# Design review: a minibinder against a winged helix-turn-helix regulator

## The target and its site

The target was a winged helix-turn-helix transcriptional regulator from Methanomassiliicoccales, possibly a single domain of the full protein.

Target sequence: MAVEGNGGPGEGNCSLPKEVADGLRDAGGREGLLSRIPDKDTLKAISDRHQALSDPVRLQIVHLLGASELCPCVLKDLTGLTDSKLSYHLSILEKAKLTEWRQNKNWRVYRLTDLGRSYLDGMII

Starting minibinder, 63 residues: MNDDDFSEEAKKMLQFFKDNYGNKKGFSEEKFEKLKEKLKSLSDEEQEDAIDAFMEKVIKANQ

In silico complex, binder last:
């Protein structure tokens, strides 16, 4: 019992149910739990992906690309967007690494990345 | 509610258009700042539509 090293009175010490206290210890305590947190850049990337999908128009685009690779002209026709709004939404999805495109002559052909496919397949409708 | 005059989506649209079209023919920094001032009195949907209308003119000037 390290009374001197732990500071204040006993009521200040961990008033936890046994199951929670045991689980915390098994997880490695405070440091063990903190070490499970992804770094800030990773958390930012995850957050950005979810923000990209938090828009009905971008969800529509992701679902369309899930069915087929498409060029912007087809996406524009199917979504009813202006050129500027489509370009903006595609940039958000690309920045979040959910979509990508390749050049085919004068056409950009858009598709889901593997990451984008994973998010689409995981959506609960 | 904070004193934020623009929706989060409008802010993203504004930054996107400035980054990609700020040096293009038809883009005026003065008009862009006037647009932003006008947005402060608009609803979220109206903000997005106003930004879109502004940018469509710039995009067409470069076609």
């Amino acid at each position: 019992m390290a009374v001197e090293g732990n500071g204040g009175p006993g009521e200040g010490n961990c008033s936890l149910p046994k199951e929670v206290a045991d689980g915390l210890r098994d997880a490695g305590g405070r440091e063990g739990l903190l070490s499970r947190i992804p770094d800030k850049d990773t958390l930012k990337a995850i957050s950005d992906r979810h923000q990209a999908l938090s828009d009905p128009v971008r969800l529509q685009i992701v679902h369309l690309l899930g069915a087929s690779e498409l060029c912007p002209c087809v996406l524009k026709d199917l979504t009813g967007l202006t050129d500027s709004k489509l370009s903006y939404h595609l940039s958000i999805l690309e920045k979040a690494k959910l979509t990508e495109w390749r050049q085919n002559k004068n056409w950009r052909v858009y598709r889901l990345t593997d990451l984008g496919r994973s998010y689409l397949d995981g959506m609960i409708i | 509610m904070n004193d934020d005059d623009f929706s989060e989506e409008a802010k993203k649209m504004l930054q996107f258009f400035k980054d990609n079209y700020g040096n293009k023919k038809g883009f005026s920094e003065e008009k862009f700042e006037k647009l932003k001032e006008k947005l402060k009195s608009l609803s979220d949907e109206e903000q997005e539509d106003a930004i879109d209308a502004f940018m469509e003119k710039v995009i067409k000037a470069n076609q």

The target site comprised Q51, R58, D83, S84, K85, S87, Y88, H89 and S91 in helices, with D55 and T82 in loops. Binder helix 1 set E9, K12, M13 and F16 against target Y88, while helix 3 presented D49, D52, M55, E56 and I59 to the target stretch from T82 to K85.

Every structure and binding outcome here came from computation, not experiment. A script chose the binder substitutions, and each mutant was built on and compared with the baseline, the best design up to that point.

## Around target T82 and Y88

If D52->R were made, binding would probably be severely compromised. In helix 3, binder D52 had hydrogen-bonded to target T82 and S84 and rested against T82 and K85. The mutant could not be placed reliably, perhaps because a long, positive side chain was ill suited beside target K85.

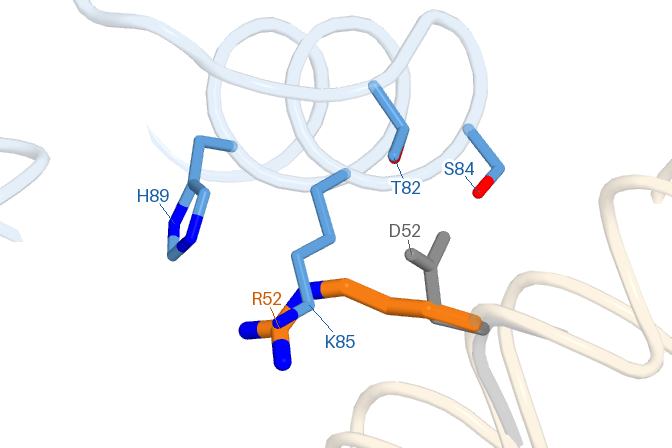
D52->R laid onto the baseline pose near target T82, S84, K85 and H89, with the old side chain gray, the new one orange and target residues blue. These views use one predicted model apiece and draw its polar contacts as dashes; a bond that most other predictions lack is treated as absent in the text.

When F16->S was introduced into helix 1, predicted binding declined steeply. The phenyl ring had lain against target S87, Y88 and S91, and no dependable complex emerged without it. Serine was probably too small and polar to cover that surface.

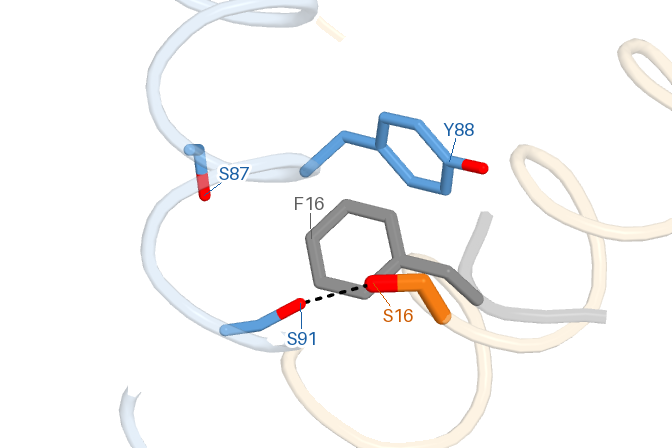
F16->S with target S87, Y88 and S91.

## Along binder helix 3

With E45->K + F54->E, the binder's modelled hold tightened, and this mutant became the baseline. Neither position had touched the target consistently. Binder E54 still did not, and K45 now sat near the like charge of target K85, so the contacts did not explain the gain.

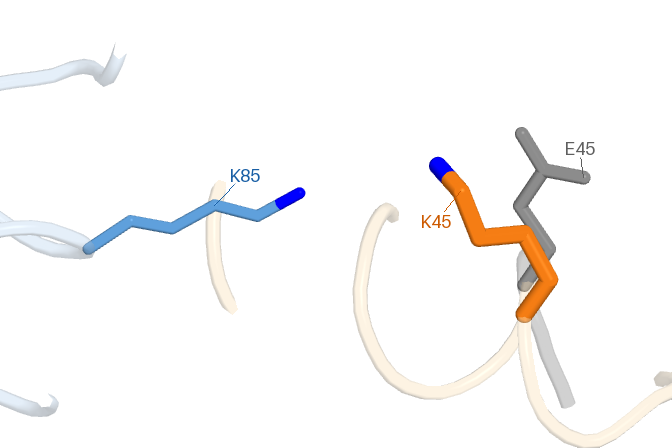
E45->K with target K85.

If I59->K were added, binding would probably be improved, and this substitution was also carried forward. The isoleucine had leaned on target S84, whereas the lysine lay against target D83 and formed a salt bridge with it. That pairing of opposite charges was the likely benefit. Elsewhere, binder M13 gained contact with target K85, and binder D52 lost its hydrogen bond to target S84.

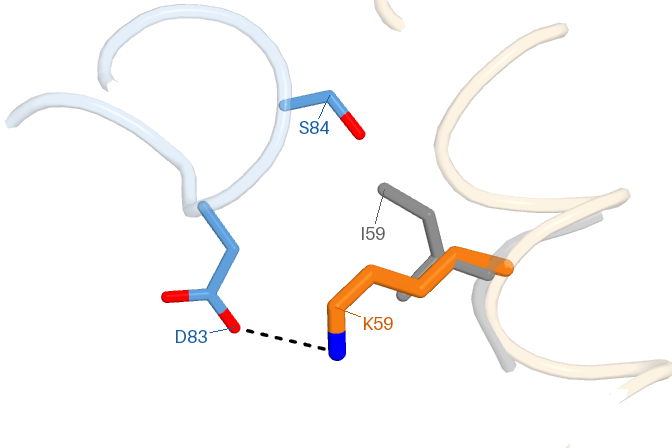
I59->K with target D83 and S84.

## The aromatic residues of binder helix 1

When F16->Y was introduced into the baseline, predicted binding held roughly steady, and F16 was retained. Tyrosine kept the contacts with target Y88 and S91, though not S87, suggesting that the shared six-membered ring did most of the work.

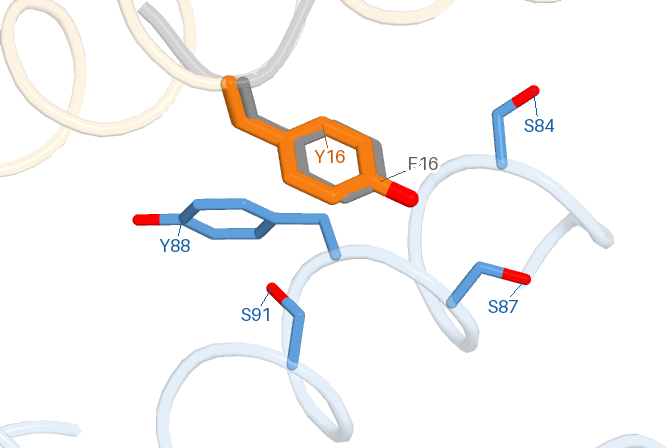
F16->Y with target S84, S87, Y88 and S91.

With F16->M + Y21->F, the computed hold loosened greatly, leaving no trustworthy binding geometry. The mutant lacked both the ring that had met target Y88 and the hydroxyl through which binder Y21 hydrogen-bonded to target S84 in the baseline. Either loss could have been responsible.

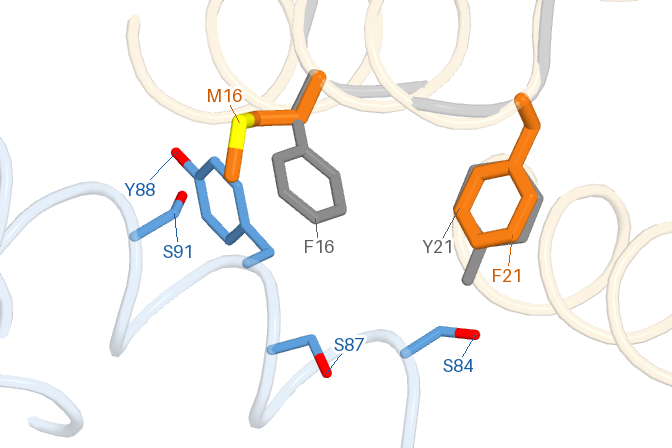
F16->M + Y21->F laid onto the baseline pose, with target S84, S87, Y88 and S91.

## Opposite target T82 to K85

If K45->P + E56->I were made, binding would probably be badly compromised. Binder E56 had lain against target T82 and S84, hydrogen-bonding to the serine's side chain and backbone; isoleucine only grazed these residues. Packing of binder M13 against target K85, and of binder K59 against target D83, also disappeared. The proline made no lasting target contact and may have disturbed helix 3, so the cause remained ambiguous.

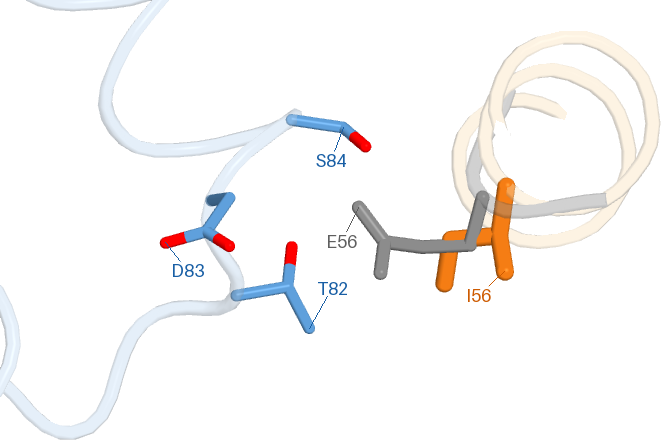
E56->I with target T82, D83 and S84.

When E56->H was introduced alone, predicted binding declined sharply. Histidine kept no stable contact with the target, the same M13 and K59 packing was lost, and binder E9 no longer nestled against target Y88. The glutamate's hydrogen bonds to target S84 therefore seemed to help seat both binder helices.

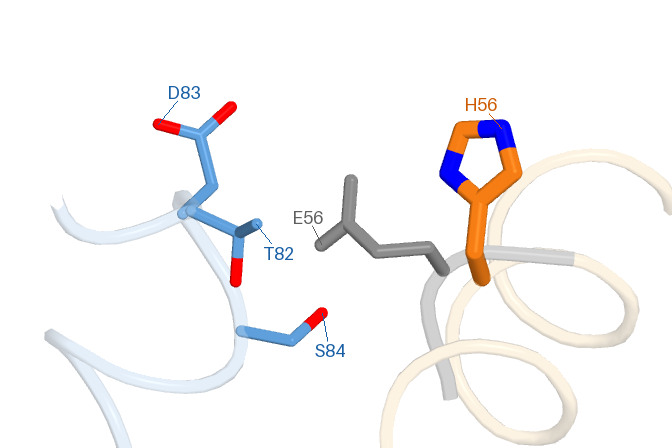
E56->H with target T82, D83 and S84.

With D49->E + K59->M, the modelled hold loosened markedly. Binder D49 had formed a salt bridge with target K85, which the longer glutamate hardly touched. Methionine lay against target D83 and S84 but had no charge to offer. Binder D52 regained its hydrogen bond to target S84, and binder K45 was no longer near target K85, but these changes apparently could not offset the lost salt bridges.

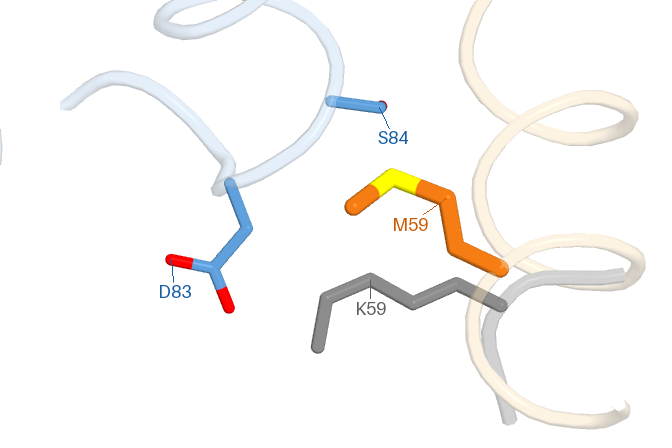
K59->M with target D83 and S84.

## Across target R58, K85 and Y88

If E9->A + D49->L were made, binding would probably be much weaker. In helix 1, binder E9 had formed a salt bridge with target R58 and both touched and hydrogen-bonded to target Y88, despite the nearby like charge of target D55. Leucine also removed the charge that had paired with target K85. No convincing complex was found, plausibly because each helix had lost an ionic anchor.

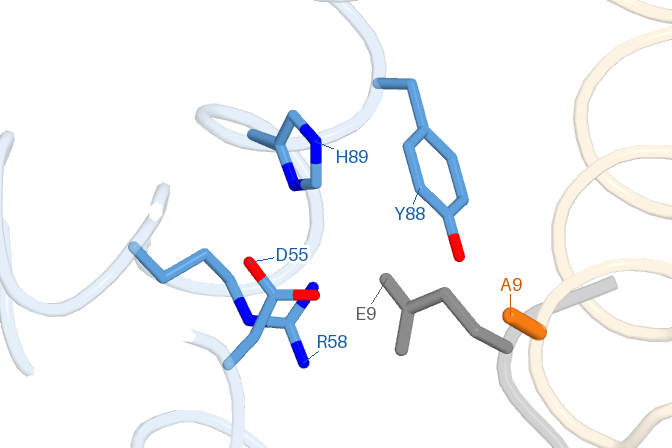
E9->A with target D55, R58, Y88 and H89.

When E9->A + F16->L was introduced, predicted binding fell far below the baseline, and the binder's position became uncertain. Leucine preserved hydrophobicity but not the flat ring beside target Y88, while alanine could not pair with target R58. The two effects could not be separated.

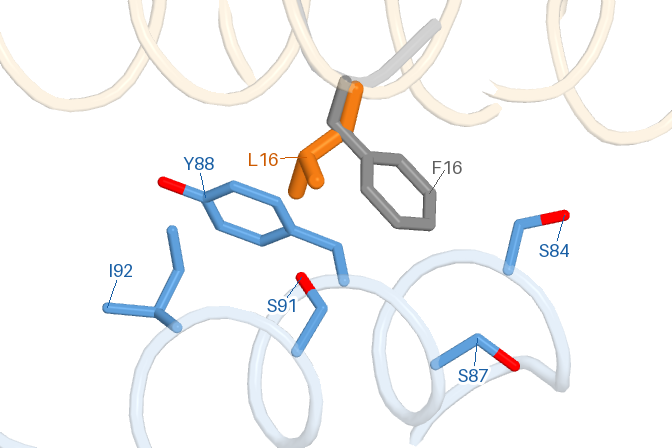
F16->L laid onto the baseline pose, with target S84, S87, Y88, S91 and I92.

With F16->I alone, the computed hold loosened drastically, and the mutant had no well-defined placement. Hydrophobicity was apparently not enough: a branched side chain probably could not lie across target S87, Y88 and S91 as the ring had.

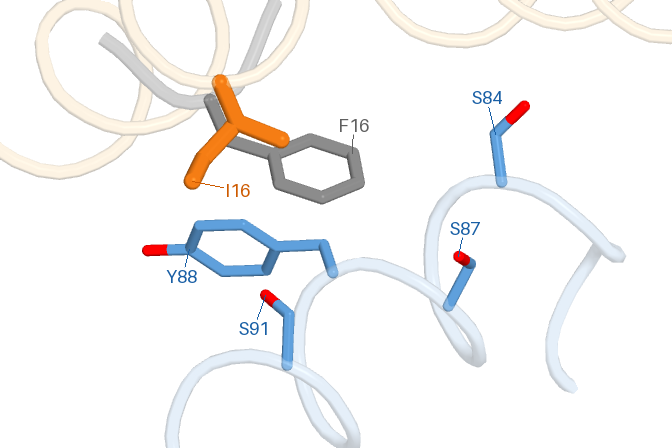
F16->I with target S84, S87, Y88 and S91.

If K45->E were made, binding would probably be about the same, so the baseline kept K45. This reversion removed the like charge near target K85 without adding a persistent contact. It suggested that the earlier gain from E45->K + F54->E owed more to F54->E, although that substitution was never tested alone.

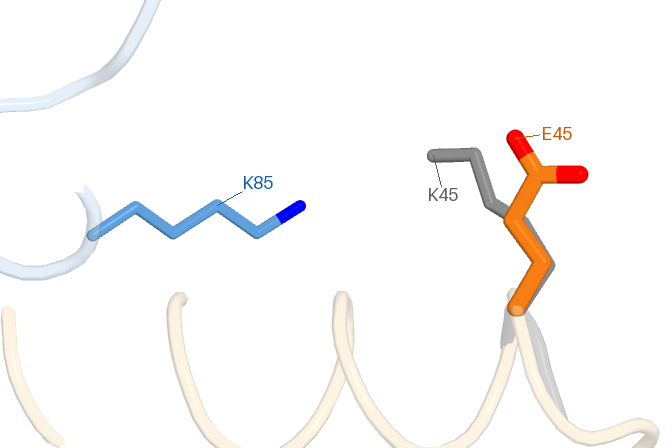
K45->E with target K85.

When M13->I + K45->Y was introduced, predicted binding declined heavily, with no reliable bound arrangement. Binder M13 had reached from helix 1 to both target K85 and Y88, which the shorter, branched isoleucine may have been unable to do. Position 45 had tolerated either charge, but harm from tyrosine could not be excluded.

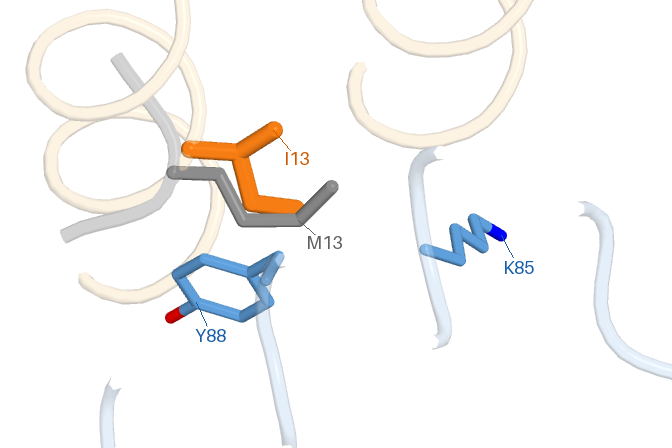
M13->I with target K85 and Y88.

## Binder M55 and helix 1

With F16->W + M55->E, the modelled hold loosened severely, and the complex was poorly defined. Tryptophan may have been too bulky for the surface at target S87, Y88 and S91. Alternatively, glutamate may have spoiled the packing of binder M55 against target S84 by bringing a charge to a snug contact.

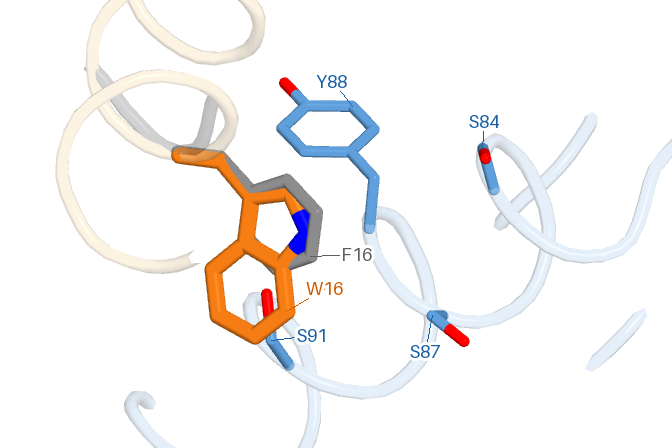
F16->W laid onto the baseline pose, with target S84, S87, Y88 and S91.

If E9->T + M55->H were made, binding would probably be greatly compromised. Threonine lacked the charge and reach with which binder E9 had engaged target R58 and Y88, and histidine put a polar ring where flexible methionine had met target S84. The mutant found no clear seat on the target, and either substitution could have been the cause.

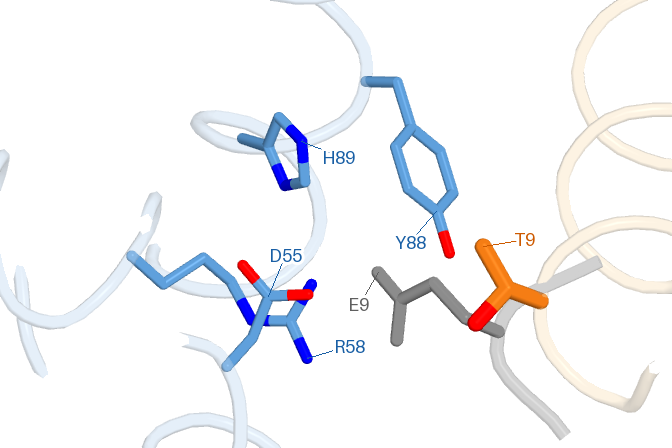
E9->T with target D55, R58, Y88 and H89.

## The whole interface

The best design carried E45->K + F54->E + I59->K. It was predicted to bind far better than the starting design, and its interface was modelled with confidence.

Final sequence: MNDDDFSEEAKKMLQFFKDNYGNKKGFSEEKFEKLKEKLKSLSDKEQEDAIDAEMEKVKKANQ

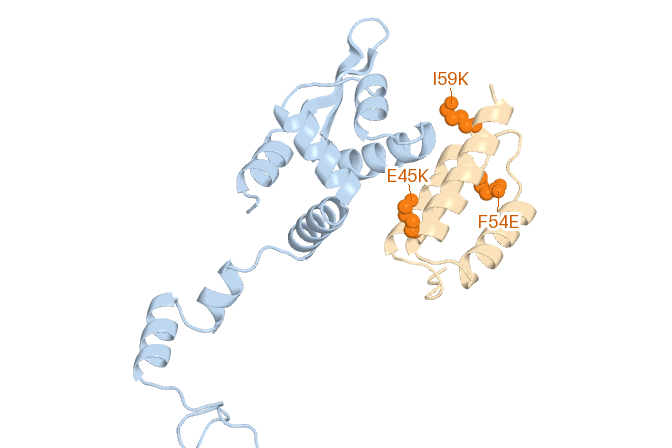
The final complex, with the target pale blue, the binder pale orange and the side chains from E45->K + F54->E + I59->K as orange spheres.

On binder helix 1, the predictions favored a six-membered aromatic ring at position 16, either phenylalanine or tyrosine, against target Y88 and S91. On helix 3, they favored aspartate at 52 beside target T82 and K85, glutamate at 56 to hydrogen-bond with target S84, and lysine at 59 to pair with target D83.

Less directly, paired substitutions supported keeping binder E9 and D49 for salt bridges to target R58 and K85, binder M13 and M55 for flexible packing, and binder Y21 for its hydrogen bond to target S84. Binder E54 seemed worth retaining, while position 45 accepted lysine or glutamate. The predictions argued against serine or isoleucine at binder position 16, arginine at 52, histidine at 56, and combinations that gave up the salt bridges.